# Tuning an antibody against a Clostridium Mrr domain

The surface this antibody covered ran from a helix bearing a tryptophan, across a short loop, and onto strands where hydrophobic side chains lay among acidic ones. It belonged to a type IV restriction endonuclease Mrr domain-containing protein from Clostridium, and the sequence used may represent just one domain.

Target sequence: MNNLFHKSCFIGQKTEFYKMKLKKVSINEISDNITKSCWNYNIQYEMILKDSHTLLIDLIGKEKEILLKYHKKDIITKNDYEGFINYLENYEIERGIYITTGFFEKHIYDNLHKKVKKIDVKKFIKNQPNIDKLSFLQYLP

The binder was an antibody Fv, made of paired heavy-chain and light-chain variable domains.

Starting sequences: VH: QVQLVQSGAEVKKPGASVKVSCKAFGYTFTDYFMHWVRQAPGQGLEWVGWIYPYTGKTRYAQKFQGRVTMTRDTSISTAYMELSRLRSDDTAVYYCARQDPGTSYAFGSWGQGTMVTVSS VL: DIQMTQSPSSVSASVGDRVTIACQASQYVSNEVNWYQQRPGKAPQLLIYAASRLQSGVPSRFSGSGSGTDFTLTINSLQPEDFATYYCQQTYLHPTTFGGGTKLEIK

Structure prediction before any mutation:
């Protein structure tokens, strides 16, 4: 019996379940997770924006600096992405990570001068072996 | 045990520059943000900016952008703040302060202050 | 920028009194407010961090409270060494900002 088709259906249902769970995780919980990890790895940070749907945080390591955005939104538009690029430019940061609990609008082109990882909800969940114990270690500088 | 020791008082004329030093003792200098805060006579505290000594990255208050330069020498655990095109309203005590890691990023250790007087 | 408004700007009190100093943020700052004491001619010293946590070596007569936008520093049983200027500071959002200060004077 080939289980590939069955596996795809199961993964789809798991993704919808985890999306619903992630919407219930507050930005404060996300912020606490990131800042506790920074303390453990001696990484300095500066919180630029924090509201009920958005965290924008500058992570300043010894080797590199990363601007991280965590955005609770179903669809990230080109305008949202351009806003993030503007922060990178204004703060003179070369590397960004844009994480969303949703998906990016199609045809958002990468910036040639900035290195931005786009992490949609599927990629984010795939990197989380336990949704009840989120980890941001892989995103730290 | 943590101690920040600043350079001595300076008297300057308008248009000149001043460079204040802050030598760190008792901790790993490169691991913590160093802030500069000033206080005009009889006035409150005004944030000037920070430097991260490991990388040399800086961030300045908008009011000082273009006139302030923060640097460091990691071999002697010393941070510097240079303020150019001095005006009489730059007369103040300038403090360095170390940012402590934690939920509030408080300034747990301060230098003794450096009086900079700008007079014609 | 987040404005931090302290009140009163000055207060006169006697040794043994209870004094409360208020600090109001122009927008939400969670609990990310620190309090400093500055004696005349001296650098500021950290008293309270994260709104309510006492810095090591600070006497227990000092306490802090608040969250969101409204914060207080309380000094119970005022001592002679407590006559100083007190500043709040928010560190929630860049740039960090200080309150205008509250001068505590002997009555």
């Amino acid at each position: 019996m080939n289980n590939l088709f069955h596996k795809s259906c199961f993964i789809g249902q798991k993704t919808e379940f985890y999306k619903m769970k992630l919407k219930k995780v507050s930005i404060n919980e996300i912020s606490d997770n990131i800042t506790k990890s920074c303390w453990n790895y001696n990484i300095q940070y500066e919180m630029i924006l924090k509201d009920s749907h958005t965290l924008l945080i500058d992570l300043i390591g010894k080797e590199k600096e990363i601007l991280l955005k965590y955005h609770k939104k179903d669809i990230i538009t080109k305008n949202d992405y351009e806003g993030f690029i503007n922060y990178l430019e204004n703060y003179e940061i070369e590397r960004g990570i844009y994480i969303t609990t949703g998906f990016f609008e199609k045809h958002i082109y990468d910036n040639l001068h900035k290195k931005v990882k786009k992490i949609d909800v599927k990629k984010f969940i795939k990197n989380q072996p336990n949704i009840d114990k989120l980890s941001f270690l892989q995103y730290l500088p | 045990q943590v101690q920040l020791v600043q350079s001595g008082a300076e008297v300057k004329k308008p248009g000149a520059s001043v460079k204040v030093s802050c030598k760190a003792f008792g901790y790993t200098f490169t691991d913590y943000f160093m802030h500069w805060v000033r206080q005009a006579p009889g006035q409150g505290l005004e944030w000037v900016g920070w430097i991260y000594p490991y990388t040399g990255k800086t961030r300045y208050a908008q009011k000082f952008q273009g006139r302030v330069t923060m640097t460091r020498d990691t071999s002697i655990s010393t941070a510097y703040m240079e303020l150019s095109r001095l005006r009489s309203d730059d007369t103040a005590v300038y403090y360095c302060a170390r940012q402590d890691p934690g939920t509030s990023y408080a300034f747990g250790s301060w230098g003794q202050g450096t009086m900079v007087t700008v007079s014609s | 920028d987040i404005q931090m408004t302290q009140s009163p700007s000055s207060v006169s009190a006697s040794v043994g009194d209870r004094v409360t100093i208020a600090c109001q943020a122009s927008q939400y700052v969670s609990n990310e407010v620190n309090w400093y004491q500055q004696r005349p001619g001296k650098a500021p010293q950290l008293l309270i961090y994260a709104a309510s946590r006492l810095q090591s070596g600070v006497p227990s007569r000092f306490s802090g409270s608040g969250s969101g936008t409204d914060f207080t520093l309380t000094i119970n049983s005022l001592q002679p060494e407590d006559f100083a200027t007190y500043y709040c500071q928010q560190t929630y959002l860049h740039p960090t900002t200080f309150g205008g200060g509250t001068k505590l004077e002997i009555k």

Residues are numbered sequentially along each chain, not by an antibody convention. Every structure and binding outcome here was computed, and none was checked by experiment. A script made each mutant from the parent sequence, meaning the best design up to that point.

## 1. Heavy-chain Trp50→Gln

Heavy-chain Trp50→Gln made predicted binding weaker, and the parent sequence stayed. In CDR-H2, the tryptophan had hydrogen-bonded to target Glu46 while resting against both that residue and Ile60. Glutamine only grazed Glu46. It can donate hydrogen bonds too, but probably lacked the rigid, broad ring needed to serve an acidic and a hydrophobic neighbour at once.

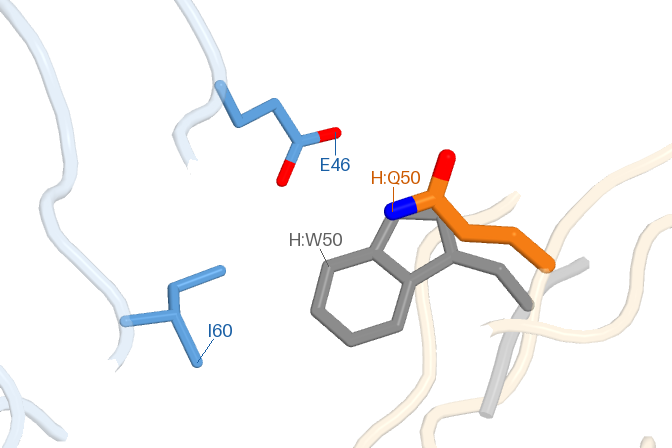
Heavy-chain Trp50→Gln beside target Glu46 and Ile60, with the old side chain gray, the new one orange and target residues blue. In every panel, a dashed line is a polar contact in that particular model; the description keeps to bonds found in a majority of the models.

## 2. Heavy-chain Gly102→Asp

With heavy-chain Gly102→Asp, computed binding went up, and this mutant became the parent sequence. The CDR-H3 glycine had only brushed target Trp39 and Tyr45, and the aspartate found no lasting partner, so direct contacts did not explain the gain. Glycine is unusually flexible, and replacing it may have favored a loop shape that suited its neighbours.

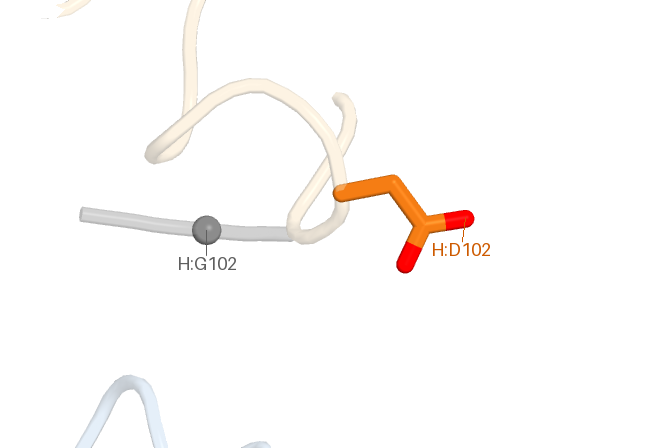
Heavy-chain Gly102→Asp, with the old binder overlaid on the new pose and no target residue near enough to draw.

## 3. Heavy-chain Tyr105→Phe

Heavy-chain Tyr105→Phe left predicted binding about the same and was not adopted. Either ring at this CDR-H3 position lay against target Trp39, Gln44 and Tyr45. Phenylalanine, which lacks tyrosine's hydroxyl, gave up a hydrogen bond to the backbone of target Ile43. That bond apparently added little on balance, perhaps because a hydroxyl must shed water to form it.

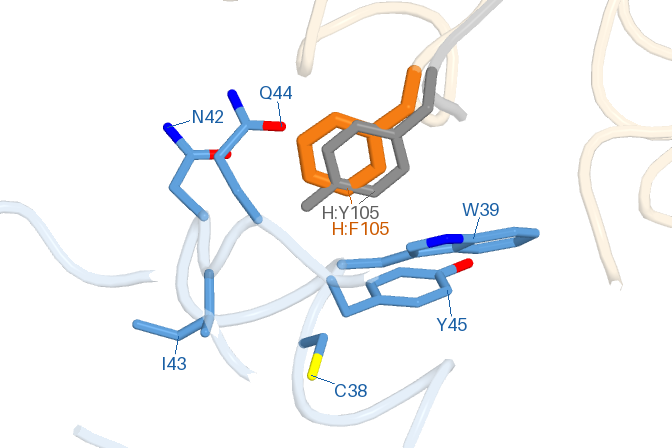
Heavy-chain Tyr105→Phe among target Cys38, Trp39, Asn42, Ile43, Gln44 and Tyr45.

## 4. Heavy-chain Tyr52→Asp and light-chain Thr91→Ile

Pairing heavy-chain Tyr52→Asp with light-chain Thr91→Ile made predicted binding stronger, and both substitutions entered the parent sequence. The CDR-H2 tyrosine had leaned on target Ile60, whereas the aspartate made no persistent contact. Light-chain position 91, in CDR-L3, had no regular target partner before or after.

The gains appeared elsewhere. Light-chain Asn31 formed a hydrogen bond to target Lys36, and light-chain Ala50 settled against target Trp39, although heavy-chain Arg59 lost a salt bridge to target Glu65. This suggested that the light chain had seated better against the helix, but neither substitution could be credited alone.

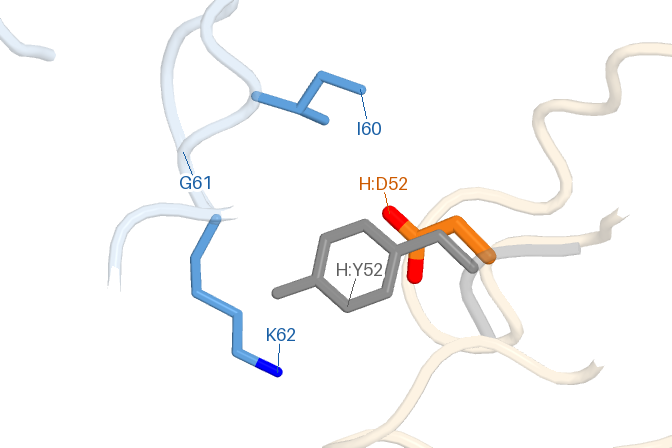
Heavy-chain Tyr52→Asp near target Ile60, Gly61 and Lys62.

## 5. Heavy-chain Ser104→Pro and light-chain Tyr28→Gln

Heavy-chain Ser104→Pro together with light-chain Tyr28→Gln sent computed binding sharply down, so both were discarded. The CDR-H3 serine had touched target Trp39. The CDR-L1 tyrosine had covered target Asn28 and Asp32 and hydrogen-bonded to the latter.

The mutant could not be placed reliably on the target. Proline may have distorted its loop, or glutamine may have been a poor stand-in for a ring lying along the helix.

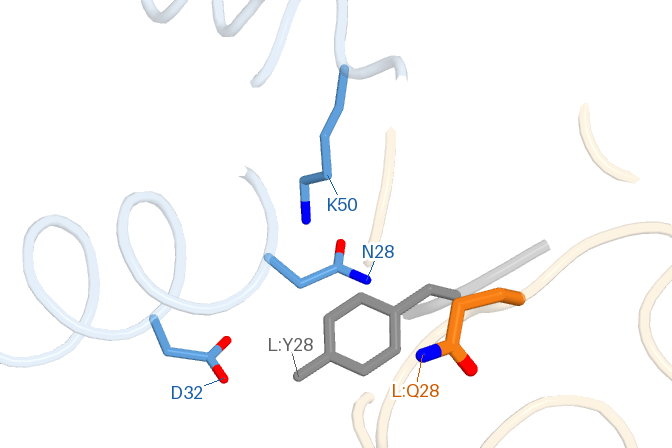
Light-chain Tyr28→Gln with target Asn28, Asp32 and Lys50.

## 6. Heavy-chain Lys57→Arg

After heavy-chain Lys57→Arg, predicted binding was weaker, and lysine was retained. From CDR-H2, it had lain against target Glu65, formed a salt bridge with it, and hydrogen-bonded to the backbones of target Tyr91 and Glu92. Arginine kept the salt bridge and the Tyr91 bond but lost the rest.

Heavy-chain Arg59 regained its bridge to Glu65, while light-chain Asn31 and Ala50 let go of target Lys36 and Trp39, respectively. Positive charge alone seemed insufficient, and lysine's compact tip may have fitted the backbone oxygens better than arginine's wide, flat one.

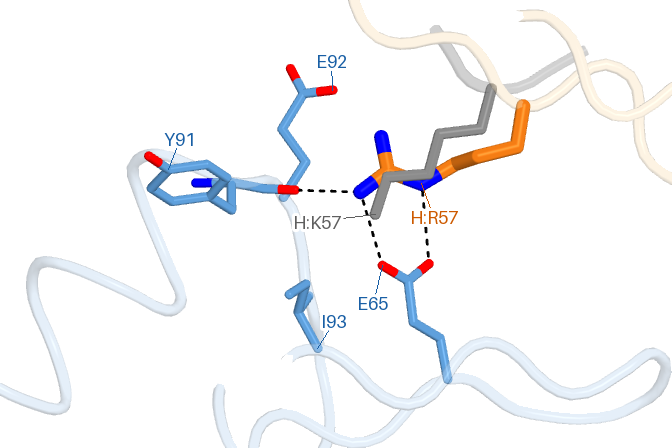
Heavy-chain Lys57→Arg beside target Glu65, Tyr91, Glu92 and Ile93.

## 7. Heavy-chain Trp50→Asn and light-chain Leu93→Thr

The mutant carrying heavy-chain Trp50→Asn and light-chain Leu93→Thr had far weaker predicted binding and was dropped. In the parent sequence, the tryptophan linked target Glu46 and Ile60, and the CDR-L3 leucine nestled against target Met47 and Leu49.

No trustworthy arrangement of the new complex emerged. Both substitutions traded hydrophobic bulk for a smaller polar group. The earlier glutamine result made losing tryptophan a likely contributor, though the leucine's share remained unknown.

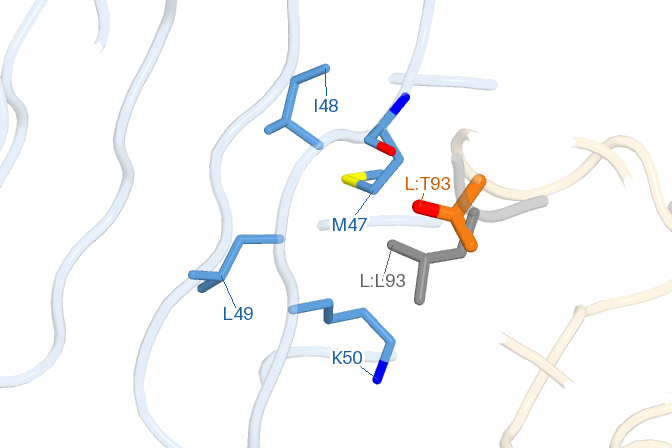
Light-chain Leu93→Thr overlaid on the parent's pose, with target Met47, Ile48, Leu49 and Lys50.

## 8. Light-chain Glu32→Gln and Leu93→Phe

When light-chain Glu32→Gln and Leu93→Phe were combined, computed binding went down steeply, and the parent sequence stood. In CDR-L1, glutamine preserved glutamate's contact with target Trp39 and its hydrogen bond to target Tyr45, but removed the charge. Phenylalanine still touched target Met47 but exchanged Leu49 for Lys50.

Farther away, heavy-chain Tyr105 came off target Tyr45, and light-chain Asn31 and Ala50 lost their holds on the helix. New contacts from heavy-chain Arg59 to target Glu65 and from light-chain Tyr92 to target Met47 did not compensate. The interface seemed to have shifted, through added bulk, lost charge or both.

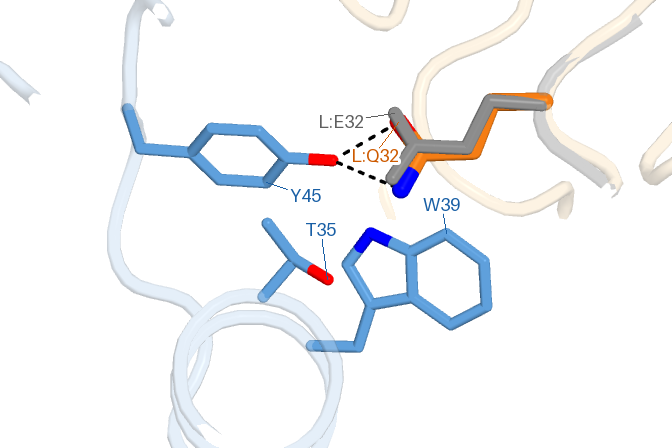
Light-chain Glu32→Gln next to target Thr35, Trp39 and Tyr45.

## 9. Heavy-chain Tyr105→Phe

Tried on the current parent sequence, heavy-chain Tyr105→Phe made predicted binding stronger and was carried forward. The hydrogen bond to the target's Ile43 backbone disappeared again, but now the ring met Asn42 and Ile43 as well as Trp39, Gln44 and Tyr45. Heavy-chain Pro101 also reached target Asn42, and light-chain Glu32 gained a salt bridge to target Lys36.

Without its hydroxyl, the ring probably sat more snugly against the target loop. The same substitution had been neutral before heavy-chain Asp52 and light-chain Ile91 arrived, so its value appeared to depend on the surrounding sequence.

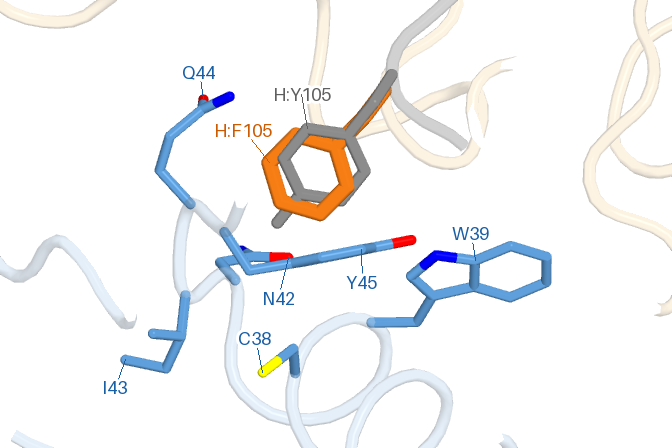
Heavy-chain Tyr105→Phe with target Cys38, Trp39 and the stretch from Asn42 to Tyr45.

## 10. Heavy-chain Arg59→Asn

Heavy-chain Arg59→Asn brought computed binding far down and was rejected. This CDR-H2 arginine had formed salt bridges with target Glu46 and Asp58 while lying against target Tyr91. The mutant's position on the target was uncertain. Short, neutral asparagine presumably could neither reach the acidic patch nor balance its charge.

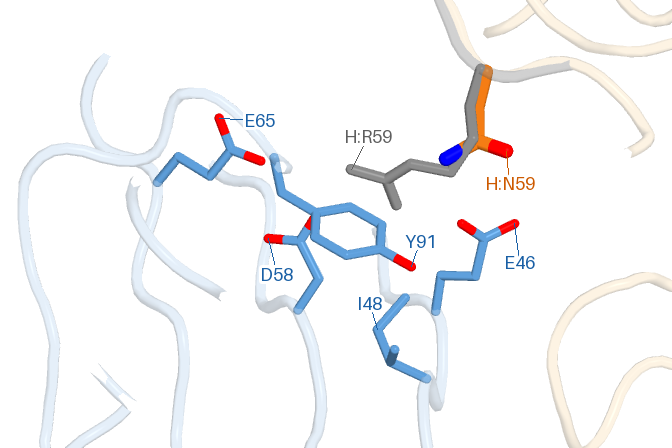
Heavy-chain Arg59→Asn overlaid on the parent's pose, near target Glu46, Ile48, Asp58, Glu65 and Tyr91.

## 11. Light-chain Tyr28→Gln and Ala50→Ile

With light-chain Tyr28→Gln and Ala50→Ile, predicted binding was much weaker, and neither was kept. Glutamine merely skimmed target Asn28 and lost tyrosine's hold on Asp32. In CDR-L2, isoleucine touched target Trp39, as alanine had.

The nearby network frayed. Light-chain Ser30 and Asn31 lost their hydrogen bonds to target Lys36, Asn31 left Trp39, and light-chain Glu32 came close to the similarly charged target Asp32. Light-chain Tyr92 did gain hydrogen bonds to target Asn28 and Lys50. Either removing the ring or crowding Trp39 could have displaced CDR-L1.

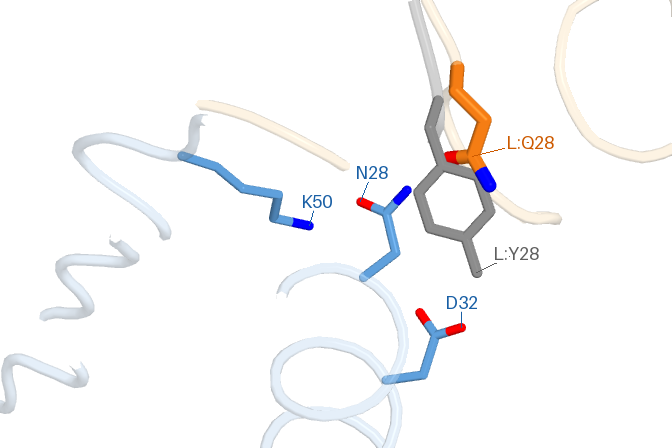
Light-chain Tyr28→Gln beside target Asn28, Asp32 and Lys50.

## 12. Light-chain Leu93→Arg

Light-chain Leu93→Arg made predicted binding far weaker, leaving the parent sequence unchanged. Leucine had made a hydrophobic match with target Met47 and Leu49, and the mutant yielded no dependable model of the complex. Arginine probably fitted badly because it brought a long, charged side chain to a greasy spot next to the target's positive Lys50.

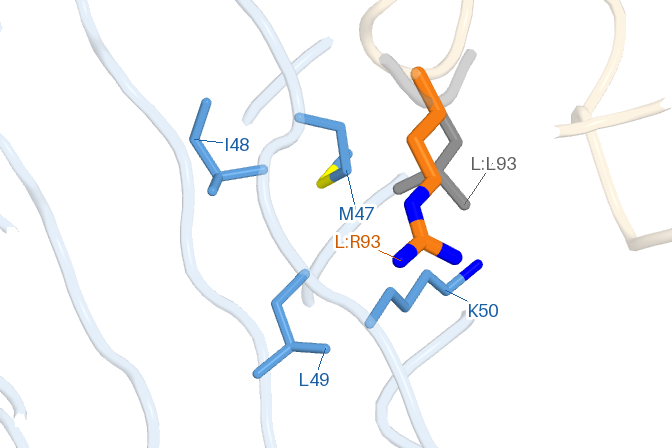
Light-chain Leu93→Arg with target Met47, Ile48, Leu49 and Lys50.

## 13. Heavy-chain Phe105→Leu

Following heavy-chain Phe105→Leu, computed binding went down, so phenylalanine stayed. Leucine held on to target Gln44 and Tyr45 but no longer reached Trp39, Asn42 or Ile43. Being hydrophobic was apparently not enough here, as spanning the space from helix to strand seemed to take the breadth of an aromatic ring.

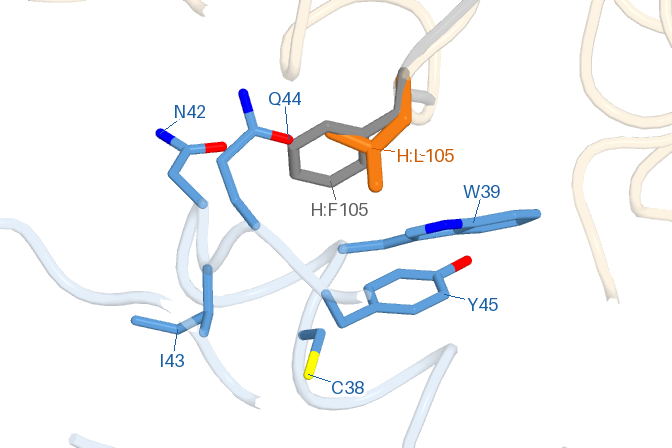
Heavy-chain Phe105→Leu among target Cys38, Trp39, Asn42, Ile43, Gln44 and Tyr45.

## 14. Heavy-chain Arg59→Trp and Phe105→Tyr

Combining heavy-chain Arg59→Trp and Phe105→Tyr left predicted binding much weaker, and the mutant was set aside. Its placement was too uncertain to reveal new contacts. Tryptophan could not reproduce arginine's salt bridges to target Glu46 and Asp58, while tyrosine returned a hydroxyl to the ring beside target Ile43.

Losing arginine was probably the larger problem, given the asparagine result and the presence of tyrosine in earlier parent sequences, but this pairing did not separate the effects.

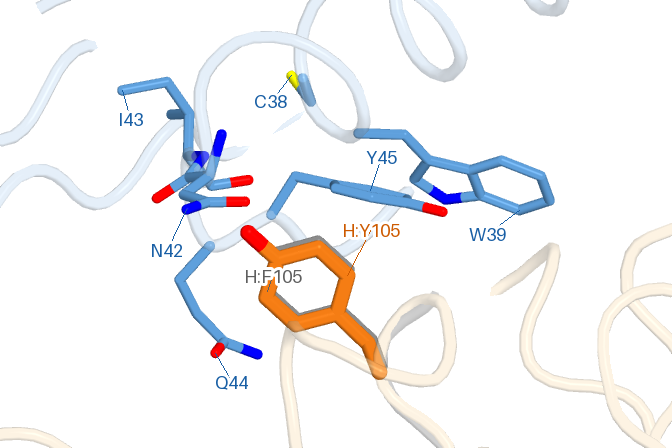
Heavy-chain Phe105→Tyr overlaid on the parent's pose, with target Cys38, Trp39 and Asn42 through Tyr45.

## 15. Light-chain Leu93→Phe

On its own, light-chain Leu93→Phe made predicted binding weaker and was not kept. As in mutant 8, the ring touched target Met47 and Lys50 instead of Met47 and Leu49. Once more, heavy-chain Arg59 bridged to target Glu65 and light-chain Tyr92 met target Met47.

Leucine's branched shape seemed to suit this spot better than a larger, flat ring. The drop was smaller than in mutant 8, hinting that light-chain Glu32→Gln had added to that loss, although the parent sequences differed.

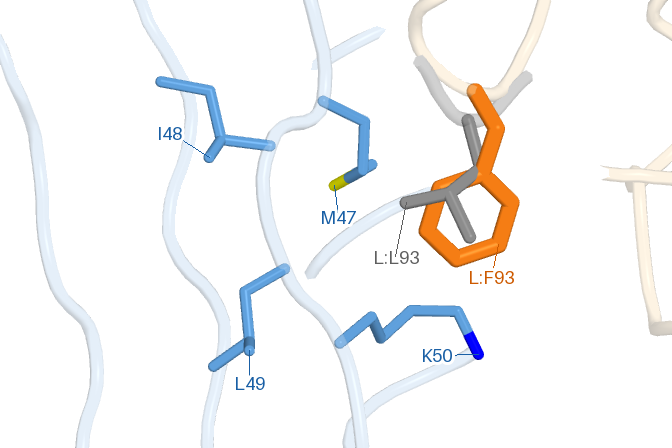
Light-chain Leu93→Phe beside target Met47, Ile48, Leu49 and Lys50.

## The resulting design

The best design was mutant 9, whose predicted binding was far stronger than that of the starting antibody, with a confidently modelled interface. It carried heavy-chain Tyr52→Asp, Gly102→Asp and Tyr105→Phe, plus light-chain Thr91→Ile.

Final sequences: VH: QVQLVQSGAEVKKPGASVKVSCKAFGYTFTDYFMHWVRQAPGQGLEWVGWIDPYTGKTRYAQKFQGRVTMTRDTSISTAYMELSRLRSDDTAVYYCARQDPDTSFAFGSWGQGTMVTVSS VL: DIQMTQSPSSVSASVGDRVTIACQASQYVSNEVNWYQQRPGKAPQLLIYAASRLQSGVPSRFSGSGSGTDFTLTINSLQPEDFATYYCQQIYLHPTTFGGGTKLEIK

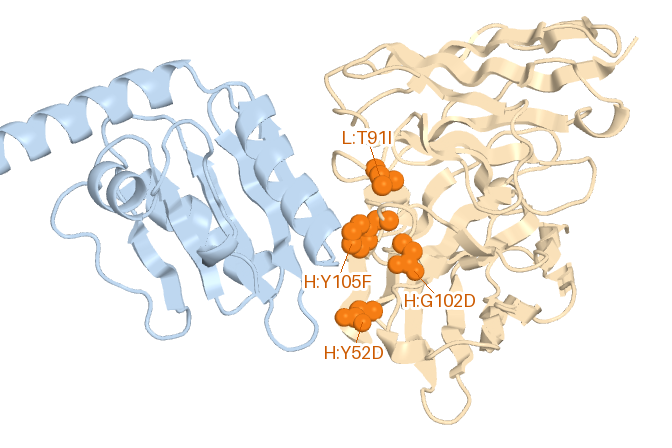
The whole final complex, with the target pale blue, the binder pale orange and the side chains that differ from the start as orange spheres.

## What this target wants from a binder

On the acidic strands, the predictions favored positive side chains of particular shapes: heavy-chain Arg59 for target Glu46 and Asp58, and heavy-chain Lys57 for target Glu65 and the nearby backbone. They also favored well-fitted hydrophobic groups. Heavy-chain Trp50 joined target Glu46 and Ile60, heavy-chain Phe105 filled the space from target Trp39 to Tyr45, and light-chain Leu93 matched target Met47 and Leu49.

Along the helix, the preferred model placed light-chain Tyr28 against target Asn28 and Asp32, polar light-chain Ser30, Asn31 and Glu32 around target Lys36, and small light-chain Ala50 beside target Trp39. This evidence was softer, since none of those positions was changed alone.

The predictions argued against removing the charge at heavy-chain 59, swapping lysine for arginine at heavy-chain 57, giving up the rings at heavy-chain 50 and 105, or putting a positive charge or a bulky ring at light-chain 93. They favored keeping those anchors while varying nearby loop positions with little direct contact, and retesting a neutral substitution once its surroundings had changed.